The target is a 2Fe-2S ferredoxin-type domain-containing protein from Pseudomonadota.

Target sequence: MPEVRVKGRDGTEQVLDAAEGTQLMETLRDSGLGVDGTCGGACSCGTCHVYVSAEWSARLPAKSEDEAMMLEALAEYVPLREGSRLSCQIRLEREVSGIVVEVAPAVE

Starting minibinder sequence: SIYKKLKKAIEELENGGDPKELLKEFKKLNDEVVRQLGSFSFTNNDKYSDEEKETMKRFMFNMIKVIALARQ

Here is the predicted structure of the unmutated complex.
């Protein structure tokens, strides 16, 4: 059972248990952290934006060209950081158990 | 087709439609895209025409915009 270590927008830190093979976005959305996962992975709306820690960013597969393009468009509305990812694009397998993320600011 | 609906919604936004009402329409269309197309890729040349890819890209960028406008 993969674990997710998340820092919410208010700075509160939690450890969440996730179902193996699901999107990180689903776990964050269901935990009440303000992640609005209406995209379902087919058409990104940027509401699942997170910052992945530098250590874990180096261990994840590279962003697809599609994800990178969406993050570039999102930059007009929210700050990007080196660890910016769309959590709907991160599938929770056992090898990513213990992943450390911070919920990014909402699109405003 | 789904692509015609996407273009129409984008045009409504460009013509100054109410962002809060358009957000509801964009969410509805996103659900339809998921249902009909599943996962979509800008780089999957074998499944989608250039026009289809461009329409989806415009829709996704305008989804971000309509969310931002509706929250103002």
């Amino acid at each position: 059972m993969p674990e997710v270590r998340v820092k919410g927008r208010d700075g509160t830190e939690q450890v969440l248990d996730a179902a193996e093979g699901t999107q990180l976005m689903e776990t964050l959305r269901d935990s009440g952290l303000g992640v609005d996962g209406t995209c379902g992975g087919a058409c990104s709306c940027g509401t699942c934006h997170v910052y992945v820690s530098a250590e874990w960013s180096a261990r994840l597969p590279a962003k697809s060209e599609d994800e990178a393009m969406m993050l570039e468009a999102l930059a007009e509305y929210v700050p990007l950081r080196e660890g910016s990812r769309l959590s709907c694009q991160i599938r929770l397998e056992r090898e990513v158990s213990g992943i450390v993320v911070e919920v990014a600011p909402a699109v405003e | 087709s789904i692509y015609k609906k996407l273009k129409k919604a984008i045009e409504e936004l460009e013509n100054g439609g109410d962002p809060k009402e358009l957000l509801k329409e964009f969410k509805k269309l996103n659900d339809e895209v998921v249902r009909q197309l599943g996962s979509f890729s800008f780089t999957n040349n074998d499944k989608y025409s250039d026009e289809e890819k461009e329409t989806m890209k415009r829709f996704m960028f305008n989804m971000i915009k309509v969310i931002a406008l509706a929250r103002q």

Every structure and binding outcome described here comes from computation rather than experiment.

## Round 1: Met56 and Arg71

The binder bearing p.Met56Phe/p.Arg71Ile was predicted to bind worse than the starting sequence, which remained the working design. In helix 3, Arg71 had hydrogen-bonded to the backbone of target Val107. Isoleucine's side chain cannot make that bond and rested against target Glu108 instead. Position 56 made no lasting contact in either form.

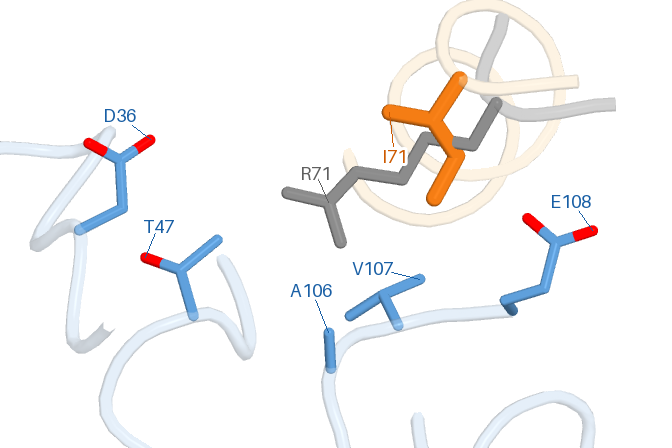
The p.Arg71Ile change, with the old side chain gray, the new one orange, and target residues including Asp36, Val107 and Glu108 blue. Throughout, dashed lines are the polar contacts of just the one model drawn; the discussion ignores those that don't recur across predictions.

## Round 2: Asp31 and Ile64

Relative to the working design, p.Asp31Tyr/p.Ile64Arg was expected to bind far worse. Asp31 in helix 2 had only grazed target Thr38, but Ile64 in helix 3 had nestled among target Cys45, Met70, Ala73, Leu74 and Tyr77. A charge probably suited that hydrophobic patch poorly, although the variant could not be placed reliably and neither change was tested alone.

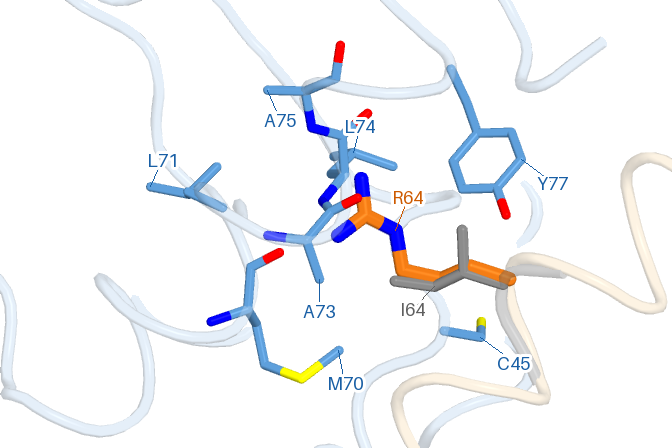
The p.Ile64Arg change, overlaid on the earlier pose, beside target Met70, Leu74 and Tyr77.

## Round 3: Ile64

Variant p.Ile64Phe was classed as sharply lowering predicted affinity. Again, no reliable binding arrangement emerged. Phenylalanine is hydrophobic too, which suggests that the patch was sensitive to size and shape as well as polarity.

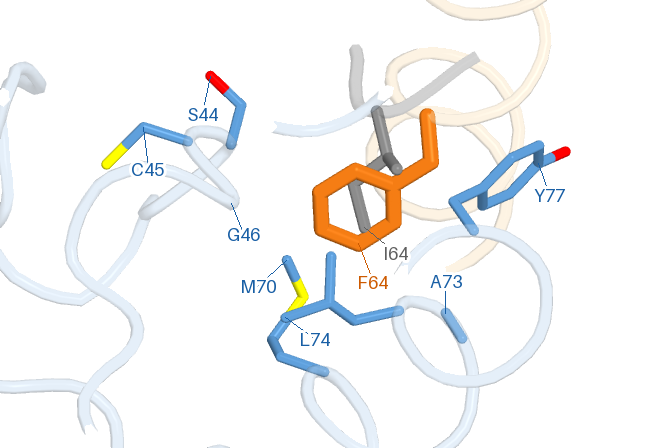
The p.Ile64Phe change among target Cys45, Met70, Leu74 and Tyr77.

## Round 4: Ser39 and Ser41

With p.Ser39Pro/p.Ser41Asn in place, the binder was predicted to outperform the working design, and both loop changes were kept. Position 39 had no persistent contact before or after, and Asn41 only brushed target Asp66, to which Ser41 had hydrogen-bonded. Binder Phe42 stopped packing against target Asp66 and Met69, which gained contacts with binder Thr43 and Met60, respectively. Proline may have stiffened the loop usefully, but the contacts do not clearly explain the gain.

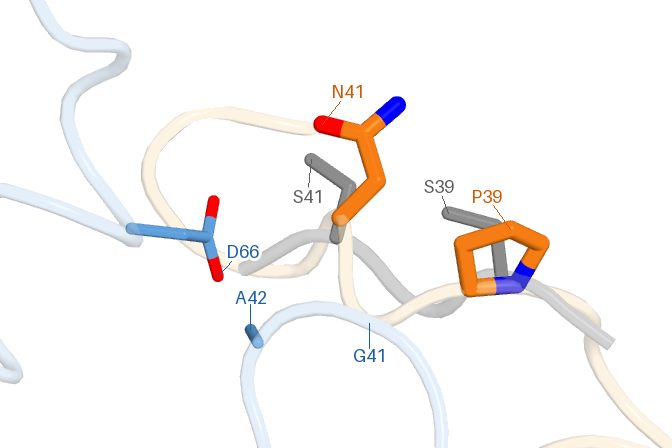
The p.Ser39Pro/p.Ser41Asn changes with target Gly41, Ala42 and Asp66.

## Round 5: Phe61 and Asn62

In the calculations, p.Phe61Pro/p.Asn62Ser left binding about the same and was not adopted. Phe61 in helix 3 had touched target Met69 and Ala73, while proline reached only Ala73. Position 62 had no stable contact either way. The ring thus seemed dispensable, though the tolerance was surprising because proline usually disturbs helices.

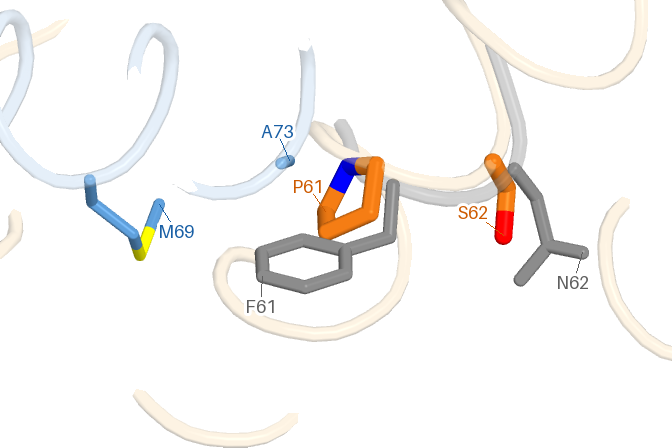
The p.Phe61Pro/p.Asn62Ser changes with target Met69 and Ala73.

## Round 6: Asn30 and Asn41

The pair p.Asn30Arg/p.Asn41Lys was flagged for lower predicted affinity. Asn30 in helix 2 had hydrogen-bonded to the backbone of target Cys39, whereas arginine merely leaned on that residue. Position 41 still only skimmed target Asp66, so the lost bond was the likelier cause.

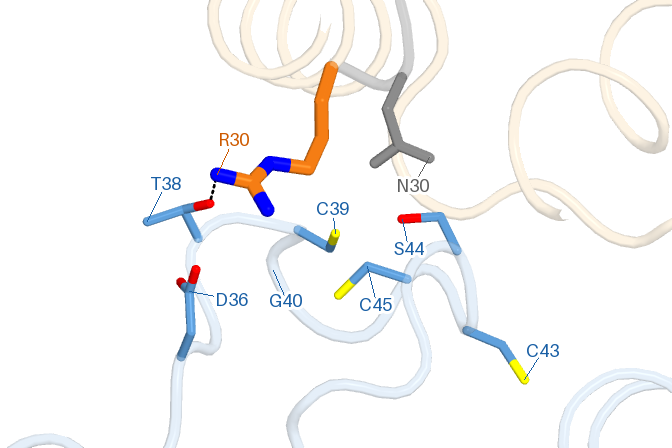
The p.Asn30Arg change near target Thr38, Cys39 and Ser44.

## Round 7: Asn30

The binder carrying p.Asn30Tyr was modelled as holding the target less well than the working design. The ring lay against target Cys39, Ala42 and Ser44, but the backbone hydrogen bond disappeared. As in the previous round, binder Phe40 and Met60 lost their packing against target Ala42 and Met69, respectively. Broader contact apparently could not replace a well-placed amide.

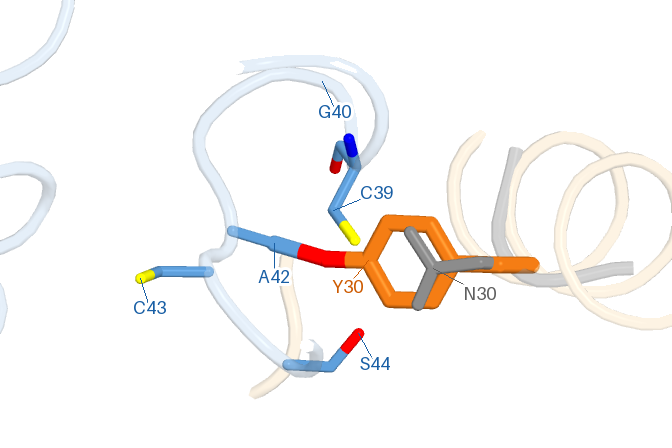
The p.Asn30Tyr change beside target Cys39, Ala42 and Ser44.

## Round 8: Asn44 and Ile64

Compared with the working design, p.Asn44Gly/p.Ile64Val was expected to bind better, and both changes were carried forward. In the loop, Gly44 gave up asparagine's hydrogen bond and most of its contact with target Glu65. Val64 still met target Leu74 and Tyr77, but no longer Met70 or Ala73, while binder Phe61 gained target Glu72. A smaller side chain or a more flexible loop may have helped the binder settle, but their contributions could not be separated.

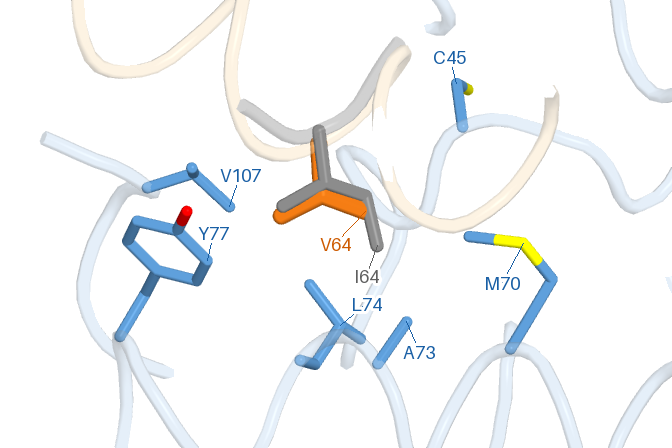
The p.Ile64Val change facing target Met70, Ala73, Leu74 and Tyr77.

## Round 9: Phe61 and Lys65

Variant p.Phe61Tyr/p.Lys65Arg was rated as roughly preserving predicted affinity, so the working design stood. Tyr61 hydrogen-bonded to target Glu72 and lay against Met69 and Ala73, while binder position 65 still only grazed target Tyr77. The new bond may have done little more than replace bonds to water.

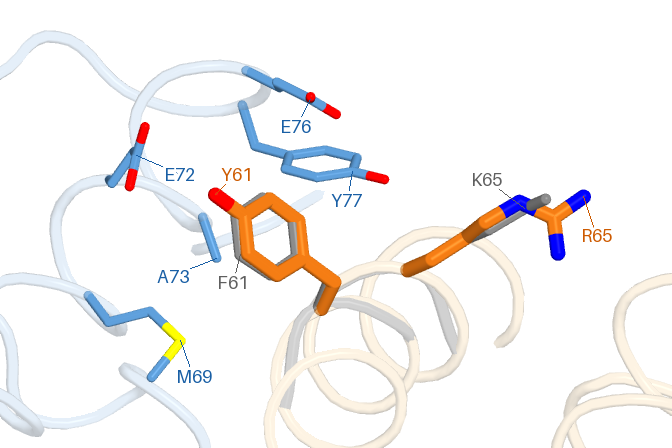
The p.Phe61Tyr/p.Lys65Arg changes near target Met69, Glu72 and Tyr77.

## Round 10: Lys57

With p.Lys57Phe in place, the binder was predicted to fall far behind the working design. Lys57 in helix 3 had rested on target Met69. Phenylalanine found no lasting contact, and binder Phe61 lost target Glu72. Lysine's flexible hydrocarbon stem may have fitted where a rigid ring could not.

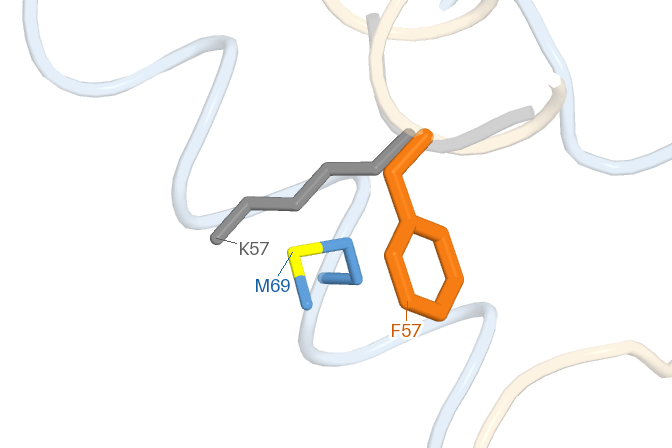
The p.Lys57Phe change with target Met69.

## Round 11: Asn30 and Lys57

In the calculations, p.Asn30Met/p.Lys57Ile weakened binding greatly. Asn30 had by now been hydrogen-bonding to both target Ser44 and the Cys39 backbone, and methionine touched both without bonding. Binder Phe40 also lost its backbone bond to target Ala42. Ile57 still met target Met69 but removed a positive charge facing an acidic helix, so either change could have contributed.

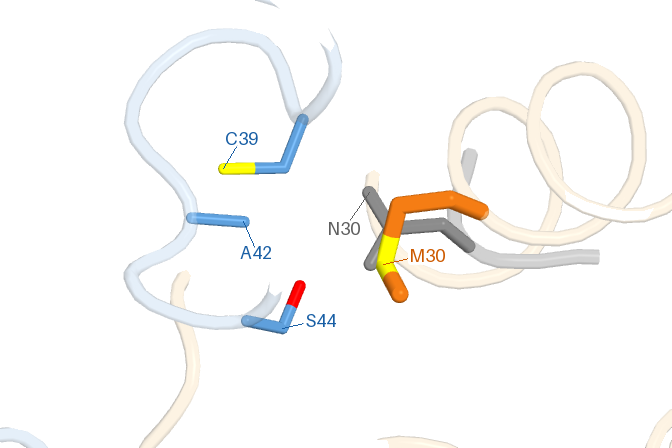
The p.Asn30Met change beside target Cys39, Ala42 and Ser44.

## Round 12: Arg71

On its own, p.Arg71Ile registered a drop in predicted affinity. In this working design, Arg71 formed a salt bridge with target Asp36 as well as its bond to the Val107 backbone. Isoleucine made neither and scarcely reached Val107, suggesting that losing arginine had also mattered in the first round.

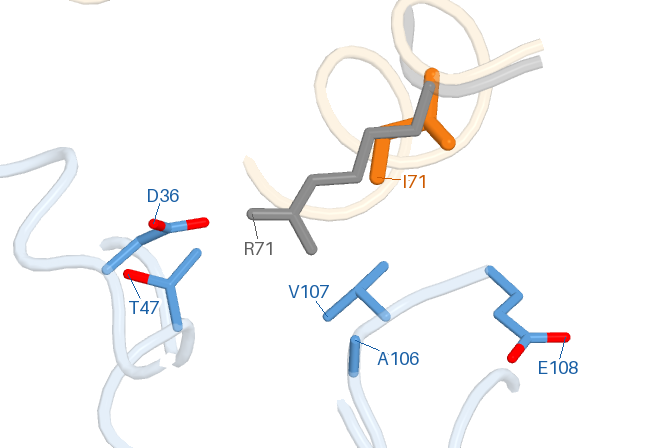
The p.Arg71Ile change near target Asp36, Val107 and Glu108.

## Round 13: Val34

The binder bearing p.Val34Ser was predicted to bind far worse than the working design. Val34 in helix 2 had only brushed target Ala42, and serine's contacts with target Cys39 and Ala42 were similarly faint. However, binder Phe40 lost its backbone bond to target Ala42 and its packing against Ser44. Valine may therefore have supported the binder's loop, a role that direct contacts would hide.

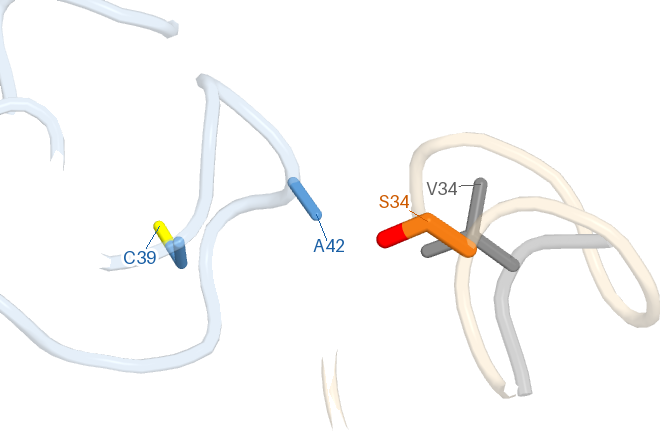
The p.Val34Ser change with target Cys39 and Ala42.

## Round 14: Thr43

Relative to the working design, p.Thr43Leu was expected to bind better, and it was adopted. Like threonine, leucine lay against target Glu65, Asp66 and Met69 and bonded to Asp66 through its backbone, though threonine's additional hydrogen bond was lost. Binder Phe40 gained packing against target Ala42 and Cys43, and binder Met60 against target Asp66. The larger nonpolar side chain probably seated the loop more snugly.

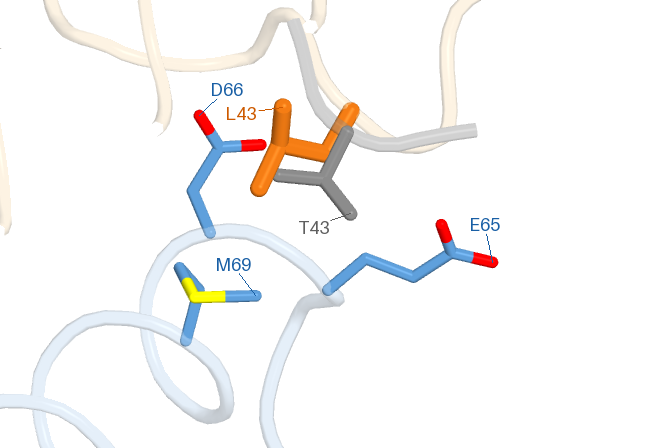
The p.Thr43Leu change beside target Glu65, Asp66 and Met69.

## Round 15: Lys27 and Lys28

Variant p.Lys27Ile/p.Lys28Arg was classed as about neutral for predicted affinity and was not kept. In helix 2, Ile27 rested on target Thr38 as lysine had, and position 28 made no regular contact in either form. The Thr38 contact apparently needed no charge.

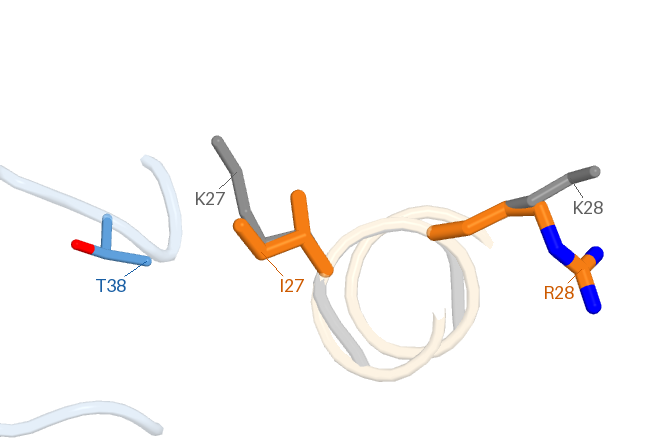
The p.Lys27Ile/p.Lys28Arg changes with target Thr38.

## Round 16: Leu43

With p.Leu43Asp introduced, the binder was predicted to be far weaker than the working design. Aspartate hydrogen-bonded to the backbone of target Glu65 but brought its negative charge close to that residue's own. Leucine's contacts with target Asp66 and Met69 vanished, as did those of binder Phe40 with target Ala42 and Cys43. Repulsion and lost packing probably unsettled the loop together.

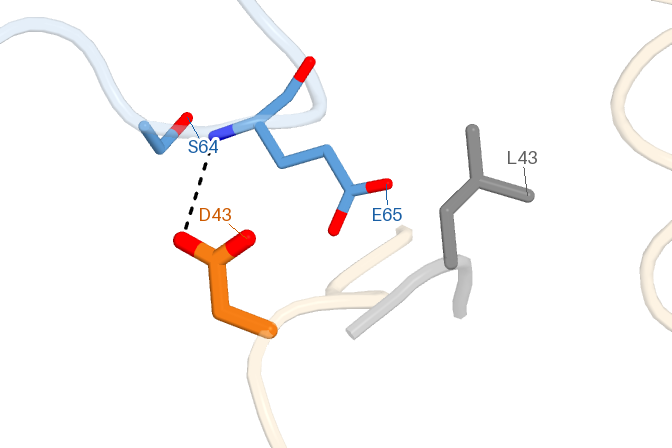
The p.Leu43Asp change near target Ser64 and Glu65, with the old binder overlaid on the new pose.

## Round 17: Asn30 and Phe40

In the calculations, p.Asn30Glu/p.Phe40Tyr weakened binding and was set aside. Glu30 kept a hydrogen bond to target Ser44 but lost the one to the Cys39 backbone, perhaps because a carboxylate lacks the amide's donor. In the loop, Tyr40 reached target Asp66 but lost both packing and backbone bonding with target Ala42. Either loss could explain the result.

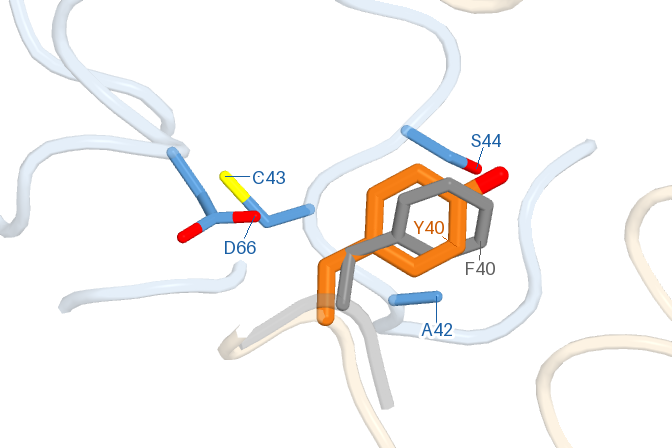
The p.Phe40Tyr change among target Ala42, Cys43, Ser44 and Asp66.

## The resulting design

The best design came from round 14 and carried p.Ser39Pro/p.Ser41Asn/p.Thr43Leu/p.Asn44Gly/p.Ile64Val. It was predicted to bind far better than the start, with a confidently modelled interface.

Final sequence: SIYKKLKKAIEELENGGDPKELLKEFKKLNDEVVRQLGPFNFLGNDKYSDEEKETMKRFMFNMVKVIALARQ

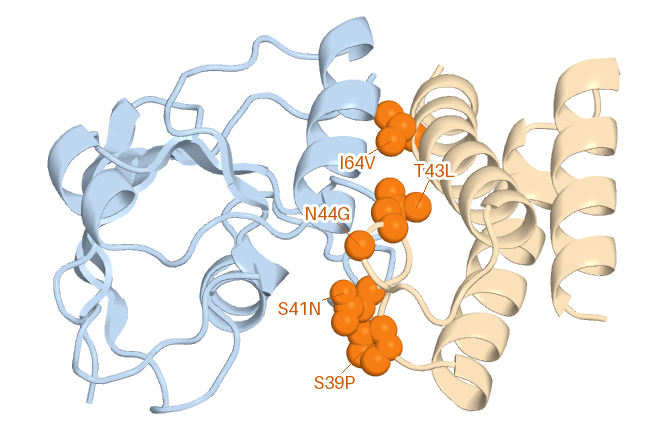
The final complex, with the target pale blue, the binder pale orange, and side chains that differ from the start as orange spheres.

## What the predictions favored

Against the target's loops, the predictions favored precise polar contacts. Binder Asn30 bonded to target Cys39 and Ser44, binder Arg71 to target Asp36 and Val107, and the backbone of binder Phe40 to that of target Ala42. Nonpolar Val34 appeared to support that last contact.

Against the target's helix, they favored well-fitted packing: leucine at binder position 43 beside target Glu65, Asp66 and Met69, lysine at 57 on target Met69, and a compact aliphatic residue at 64 against target Leu74 and Tyr77. Binder Met60, Phe61 and Ala68 extended this surface, while the backbone of binder residues 42 to 44 bonded to target Glu65 and Asp66. Binder positions 27 and 61 seemed tolerant.

The predictions argued against arginine or phenylalanine at binder position 64, a negative charge at 43, serine at 34, and hydrophobic replacements for Lys57 or Arg71. Every variant that replaced Asn30 also lost its bond to the target backbone and was predicted to bind less well.